Fitting a helical minibinder to a mycobacterial epimerase

The site on ribulose-phosphate 3-epimerase from Mycobacteriaceae posed a problem of mixed chemistry. Its helices offered leucine, proline and small residues such as alanine and glycine, while the neighbouring loops carried both acidic and basic groups. A binder had to cover the nonpolar surface without crowding it or burying an unpaired charge.

Target sequence: MTALAAWHAGFAGLVAGSVYAAPDSRVAAAQTLAASGLDVHVDVMAASEGLPQGVSLAELQMISAVVDRERVGVHLIGSPDFVDAVLPKILALRPGVVFLPWRAFTGERVEAVHAAGGAAWIAVWREWDGLGEPRWPAHPDGVLVMLIEPGTRDRCRLDRLGLVTACTAMFSELPVAVDGGVTEEIAPLCAAAGVHQMIVGRALMTSERREAM

Starting binder sequence: MEKPTKESLPKFSKEFNEFLEKLVEKLAEAKGNGYSYSNFEDVVSEEEVERFAELLEEFKEFQ

This is the structural model for those sequences.
């Protein structure tokens, strides 16, 4: 059974949960997140390209059946070929948000996301280093600044919070989120940098919360 | 700390990250001692709050 860490309540409206990190059942974790008013973030990764096994399409389908679609954000992690292979199946589930890697972020795919009723967010790793205006491949509905390389367990790059403030300063109407290694201790720094959302995995969800007993 | 430029960005990013890691260590220590916080300003010094804001402003000057 998944329990949520109490600290998320201090950041009301900013925390979304990454079910990839769920300790037991990702479907049950998604229900727990939604019941607490949090968005559900689902990482679908190209295992065929050497990335970790992410949340499966079967698991995503089950989550989509029990959580309002507006709360579901799907992060596609892989090559443009991987995105082509899975995007039609993802869009059939009508998620609220699709996070596309920069390499796959095209006007055609953005329009496809919009046609399915969702928002298309661009995931940014090293395609923009903070020097000058980013040249988006297409106009995004939001920006996901990765604090770690997508699909890894690398150490969180806290300096990348500077990209959040730079992006917000240049594009005042674009929401900006962060993902990768966010902990209770890092969350206040994310909030101070002006994120619209922080995506939290292991630091939010546990199967054995130490309850008051 | 010098303002970020293309040539100085790696050094600036390193120093920024090191500063933030020290704030994280301070927040972790406060949590371990049972302090409750919703805002890092309650845990770190006024100088550290000002420094964080300053570093964020310096980063914006890349633009």
């Amino acid at each position: 059974m998944t329990a949520l860490a109490a600290w998320h309540a201090g950041f009301a409206g900013l925390v979304a949960g990454s079910v990839y990190a769920a300790p037991d059942s990702r479907v049950a974790a998604a229900q727990t997140l939604a019941a607490s008013g949090l968005d559900v973030h689902v990482d679908v990764m190209a295992a065929s390209e050497g990335l970790p096994q992410g949340v499966s399409l079967a698991e995503l389908q089950m989550i989509s059946a029990v959580v309002d679609r507006e709360r579901v954000g799907v992060h596609l992690i892989g090559s443009p070929d991987f995105v082509d292979a899975v995007l039609p199946k993802i869009l059939a589930l009508r998620p609220g948000v699709v996070f596309l890697p920069w390499r796959a972020f095209t006007g055609e795919r953005v329009e496809a996301v919009h046609a399915a009723g969702g928002a298309a967010w661009i995931a940014v790793w090293r395609e923009w280093d903070g020097l000058g205006e980013p040249r988006w491949p297409a106009h995004p509905d939001g920006v996901l600044v990765m604090l770690i390389e997508p699909g890894t367990r690398d150490r969180c790059r806290l300096d990348r919070l500077g990209l959040v403030t730079a992006c917000t300063a240049m594009f005042s109407e674009l929401p900006v989120a962060v993902d990768g290694g966010v902990t209770e201790e890092i969350a206040p720094l994310c909030a101070a940098a002006g994120v619209h959302q922080m995506i939290v995995g292991r630091a939010l969800m546990t199967s054995e919360r130490r309850e008051a007993m | 700390m010098e303002k970020p430029t293309k040539e100085s960005l790696p050094k600036f990013s390193k120093e920024f990250n090191e500063f933030l890691e020290k704030l994280v260590e301070k927040l972790a220590e406060a949590k371990g001692n049972g302090y409750s916080y919703s805002n890092f300003e309650d845990v770190v010094s006024e100088e550290e709050v000002e420094r964080f804001a300053e570093l964020l402003e310096e980063f914006k000057e890349f633009q």

The binder had 63 residues, with two helices joined by a loop. Each variant was built on, and compared with, the best design so far, called the parent sequence. All structures and binding effects described here came from computation, and none was measured.

1. L56A was predicted to destabilize the complex severely. Leu56, in the binder's second helix, had rested against the target's Thr165, and the variant had no reliable binding pose. Alanine lacks three of leucine's carbons, so it probably could not reach across the interface.

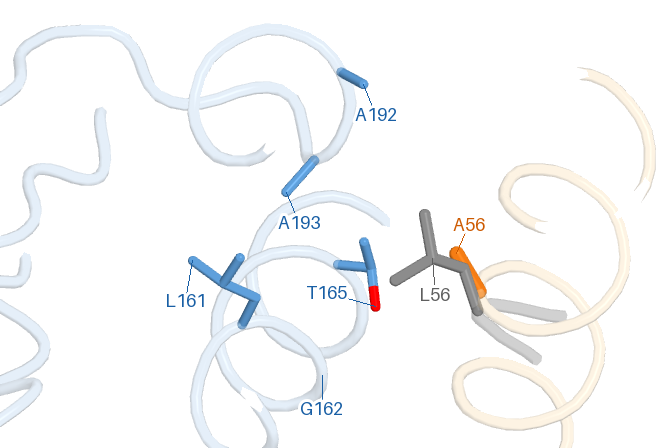
L56A near target Leu161, Thr165 and Ala193, with the old side chain in gray, the new one in orange and target residues in blue. In every panel, a dashed line is a polar contact in that particular model; the text counts only contacts that most of the models share.

2. Engineered into the parent sequence, K6S+L56M+Q63E greatly loosened predicted binding. The binder's Lys6 had touched target Leu131, Leu56 had touched Thr165, and the terminal Gln63 had hydrogen-bonded to the backbone of Gly130 and Gly132. No dependable pose emerged. A shorter side chain, a more flexible one and a new negative charge arrived together, so their effects could not be separated.

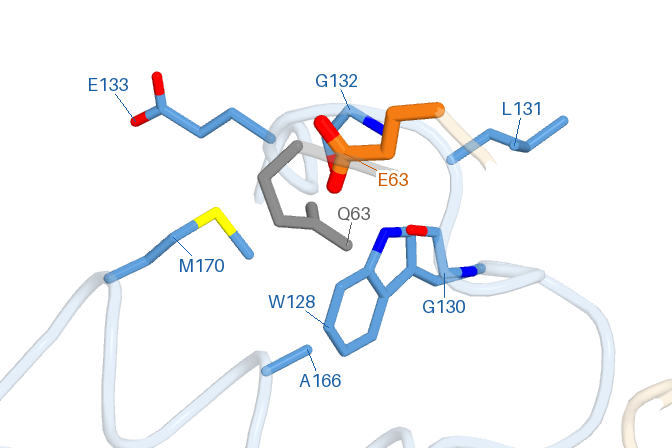
Q63E, overlaid on the earlier pose, near target Gly130, Gly132 and Met170.

3. Under L20W, the modelled interface became much weaker. Leu20, in the binder's first helix, had lain against target Leu158, whereas the tryptophan variant could not be placed with confidence. The rigid indole was presumably too large for a space that suited leucine.

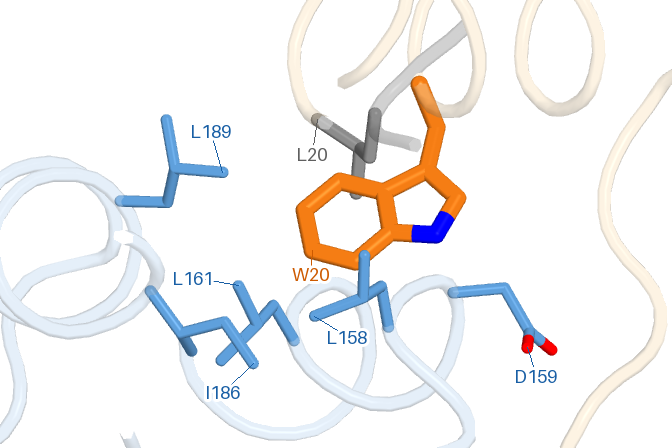
L20W, overlaid on the earlier pose, near target Leu158, Ile186 and Leu189.

4. In predicted binding, Q63L made the binder superior to the parent sequence. The new leucine gave up glutamine's hydrogen bonds to target Gly130 and Gly132, kept the contact with Met170 and added Ala166. Hydrogen bonds at an exposed chain end compete with water, so covering these nonpolar residues was probably worth more. Elsewhere, binder Leu23 and Leu27 reached target Leu189 and Ser38 reached Phe11, while Lys60 left Thr165. Q63L was carried forward.

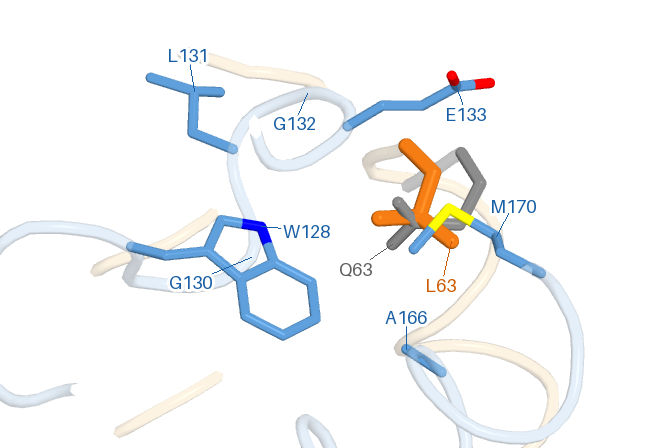
Q63L near target Gly130, Gly132, Ala166 and Met170.

5. When F52G was made, computed binding went down sharply. The ring of Phe52, in the binder's second helix, had covered target Leu189 and Ala192, and no credible pose was found without it. Glycine likely left a hydrophobic gap, and its flexibility may also have weakened the helix.

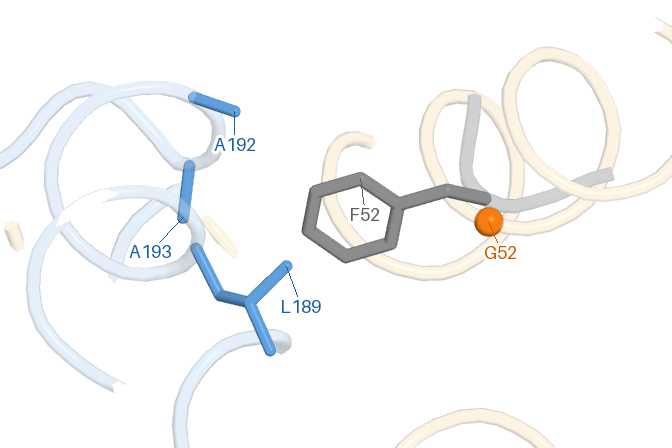
F52G, overlaid on the earlier pose, near target Leu189, Ala192 and Ala193.

6. The K6R+L27M+S38A variant's predicted grip was about as tight as before. In the binder, Arg6 still met target Leu131, and Ala38 still met Gly10 and Phe11. Met27 retained target Glu185 but exchanged Leu189 for Pro188. Each replacement roughly preserved size and charge, which may explain the tolerance. The parent sequence was retained.

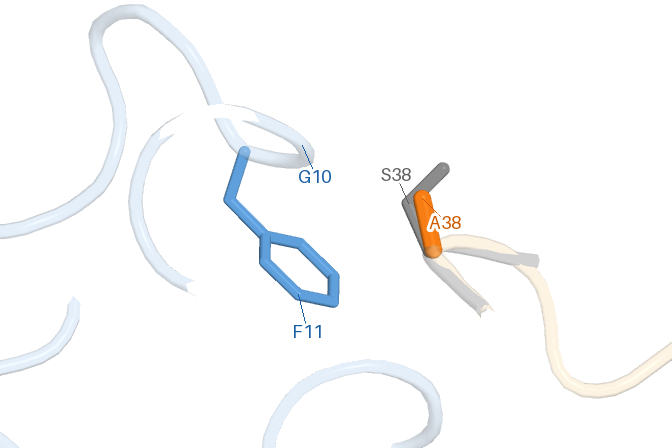
S38A near target Gly10 and Phe11.

7. F40L stabilized the modelled complex. Phe40, in the binder's loop, had contacted target Leu189 and Ala192, whereas leucine touched only Leu189. Around it, binder Leu20 gained target Leu189, Tyr37 gained Glu184, Leu27 shifted from Leu189 to Pro188, and Ser38 lost Phe11. The smaller side chain may have let its neighbours settle more favourably. F40L joined Q63L in the parent sequence.

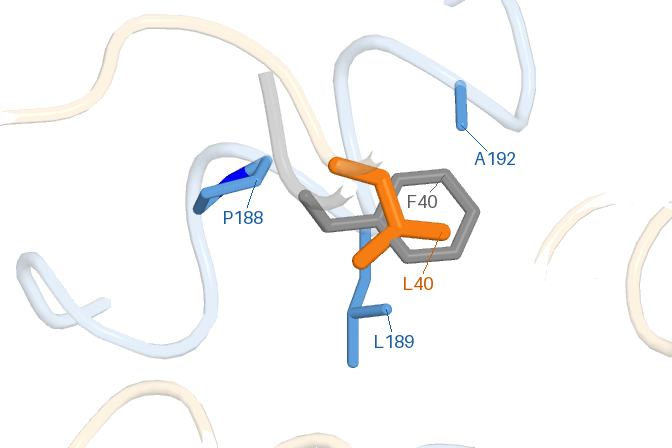
F40L near target Pro188, Leu189 and Ala192.

8. Introduced into this new parent sequence, L56F markedly loosened predicted binding. Leucine had touched only target Thr165, while the ring also reached Leu161, Gly162 and Ala193. Binder Phe16 gained target Gly162, and Lys60 lost Ala166. These contacts did not explain the decline, a reminder that touching more residues need not mean fitting better.

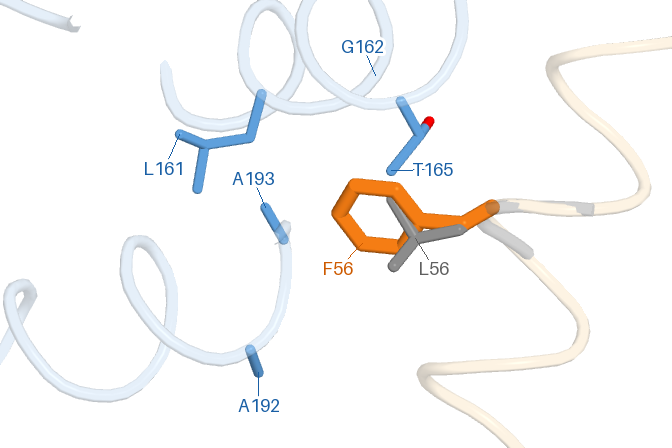
L56F near target Leu161, Gly162, Thr165 and Ala193.

9. With S13P, the interface was expected to become far weaker. Binder Ser13 had only grazed target Asp159, yet the variant lacked a trustworthy pose. Proline cannot donate a backbone hydrogen bond, so the likely cause was distortion of the first helix, which carried many other contacts.

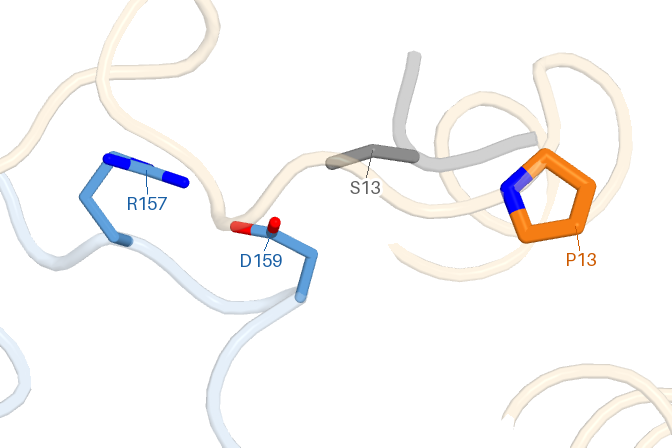
S13P, overlaid on the earlier pose, near target Arg157 and Asp159.

10. L40M+F59Y+L63Y made the binder far inferior to the parent sequence in computed binding. Binder Met40 kept target Leu189, Tyr59 kept Gly162 and Leu163, and Tyr63 kept Gly132, Ala166 and Met170. However, both 59 and 63 lost target Gly130, and Lys60 lost Ala166. The added hydroxyls and bulk may have fitted poorly beside the glycine loop, but no single mutation could be blamed.

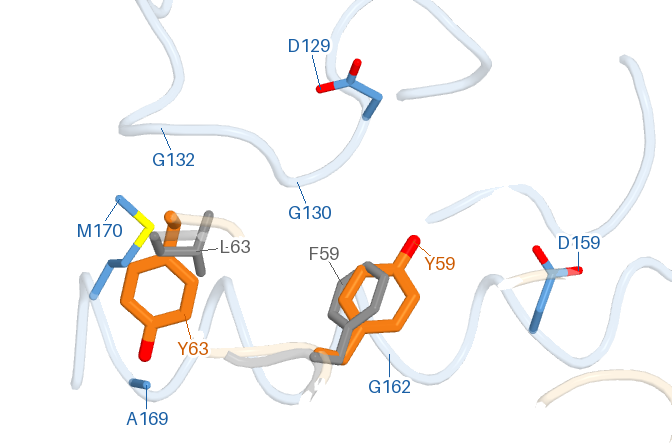
L63Y and F59Y near target Gly130, Gly132, Gly162 and Met170.

11. When N17Y was introduced, predicted binding fell steeply. Asn17, in the binder's first helix, had hydrogen-bonded to the backbone of target Leu158 and lain against Asp159. The variant's placement was uncertain. Tyrosine holds its polar group much farther out, and probably could not stand in for a short amide so close to the target's main chain.

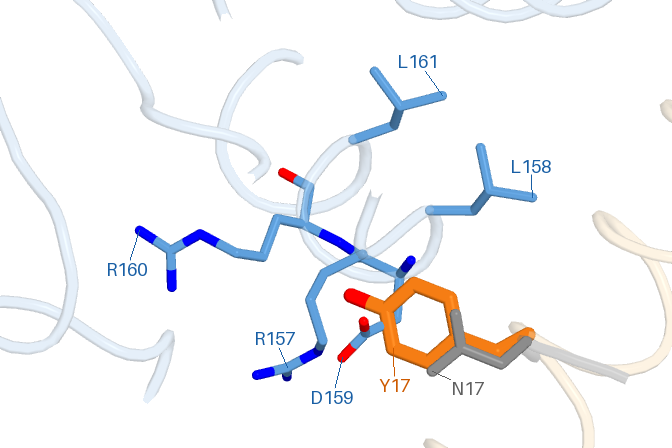
N17Y, overlaid on the earlier pose, near target Arg157, Leu158 and Asp159.

12. The S38I variant's modelled grip was much looser than before. Ser38, in the binder's loop, had sat against target Gly10, and isoleucine yielded no convincing pose. Since alanine had been tolerated here in variant 6, the bulky, branched side chain seemed a likelier cause than the missing hydroxyl.

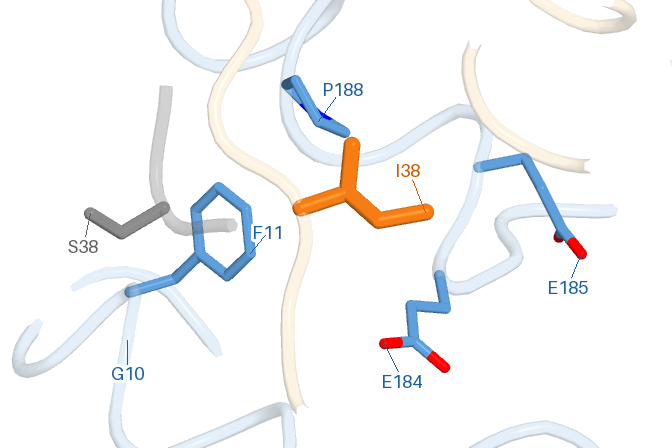
S38I, overlaid on the earlier pose, near target Gly10 and Phe11.

13. E21R was computed to destabilize the complex strongly. Glu21, in the binder's first helix, had formed a salt bridge with target Arg155, and no reliable pose survived the mutation. Reversing the charge presumably turned an attraction into repulsion between two arginines.

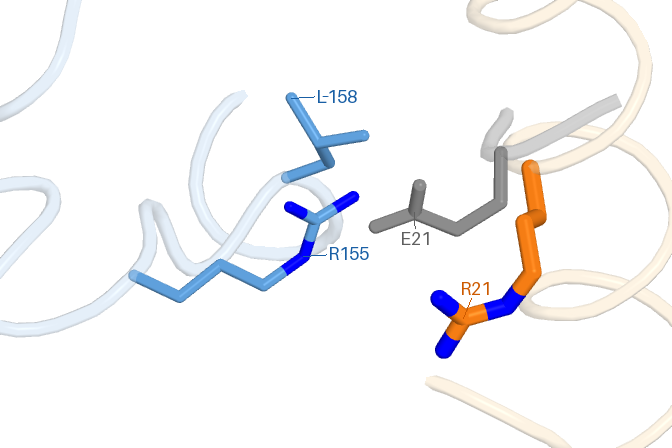
E21R, overlaid on the earlier pose, near target Arg155 and Leu158.

14. Placed in the parent sequence, Y37E drastically loosened predicted binding. Tyr37, in the binder's loop, had lain against target Glu184 and Pro188, while the variant could not be confidently positioned. Aromatic rings pack well on proline. Glutamate probably forfeited that packing while bringing a like charge toward the target's Glu184 and Glu185.

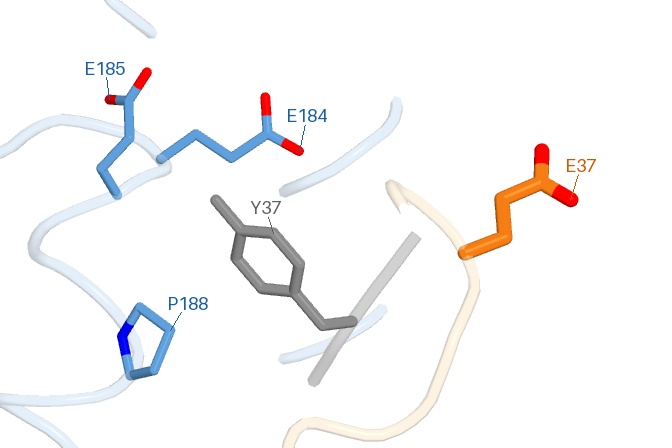
Y37E, overlaid on the earlier pose, near target Glu184, Glu185 and Pro188.

15. Under N17V+K31H+F52I, the predicted interface became far weaker, and no dependable pose was found. Valine could not make binder Asn17's hydrogen bond to target Leu158. Histidine, short and mostly neutral, was a poor substitute for Lys31 in its salt bridges to target Glu184 and Glu185. Isoleucine offered less surface than Phe52 to target Leu189 and Ala192. Any or all of these changes could have mattered.

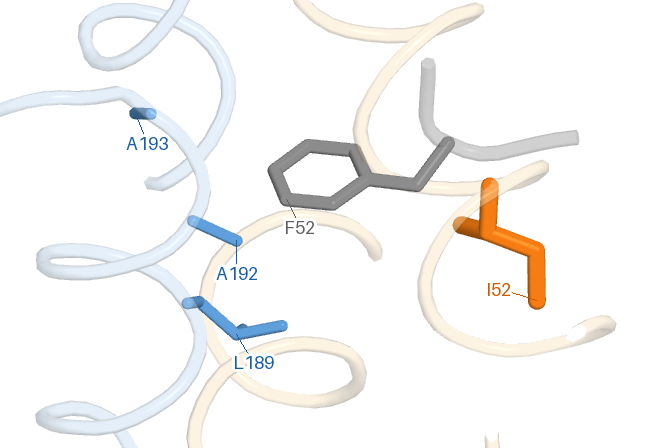
F52I, overlaid on the earlier pose, near target Leu189, Ala192 and Ala193.

16. In modelled binding, L27F+A53Y+L56F made the binder superior to the parent sequence. Binder Phe27 kept target Glu185 and Pro188 and added Leu189. Tyr53 just brushed target Ala192, where alanine had made no lasting contact, and Phe56 reached Leu161, Gly162, Thr165 and Ala193, as in variant 8. Elsewhere, binder Val24 gained target Glu185 and Ile186 and Phe16 gained Gly162, while Leu23 and Ala28 lost contacts. Because L56F alone had been harmful in the same parent sequence, the gain depended on L27F, A53Y or both, perhaps through better packing around the target helix bearing Leu189. All three mutations were kept.

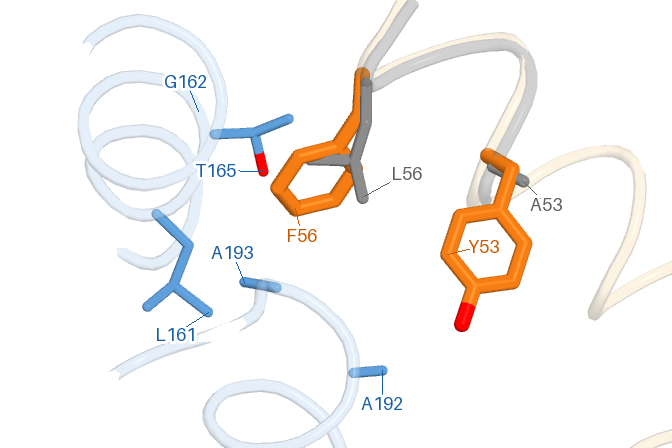
L56F and A53Y near target Leu161, Thr165, Ala192 and Ala193.

Variant 16 was the best design overall. It carried L27F+F40L+A53Y+L56F+Q63L, had a confidently modelled interface and was predicted to bind far better than the starting binder.

Final binder sequence: MEKPTKESLPKFSKEFNEFLEKLVEKFAEAKGNGYSYSNLEDVVSEEEVERFYELFEEFKEFL

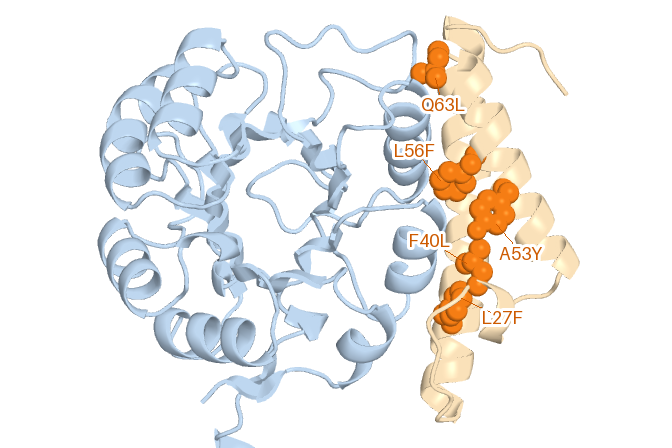
The whole final complex, with the target in pale blue, the binder in pale orange and side chains that differ from the start as orange spheres.

The predictions favoured a hydrophobic centre with matched polar groups at its rim. Binder Leu20, Val24, Phe27, Leu40 and Phe52 surrounded target Leu189, and Tyr37 covered Pro188. Binder Phe16, Phe56 and Phe59 lay on the helix around target Gly162, and Leu63 covered Ala166 and Met170. At the rim, the models favoured a short amide at binder position 17 for the backbone of target Leu158, an acid at 21 for Arg155 and, less directly tested, lysine at 31 for Glu184 and Glu185.

Size mattered as well. The predictions preferred leucine to tryptophan at binder position 20 and to phenylalanine at 40, and a small residue at 38. Position 56 needed more than alanine, but phenylalanine was favoured there only alongside the mutations at 27 and 53. The changes to avoid, by these predictions, were stripping the side chain from 52, putting proline into the first helix, and setting like charges against the target's Arg155 or Glu184.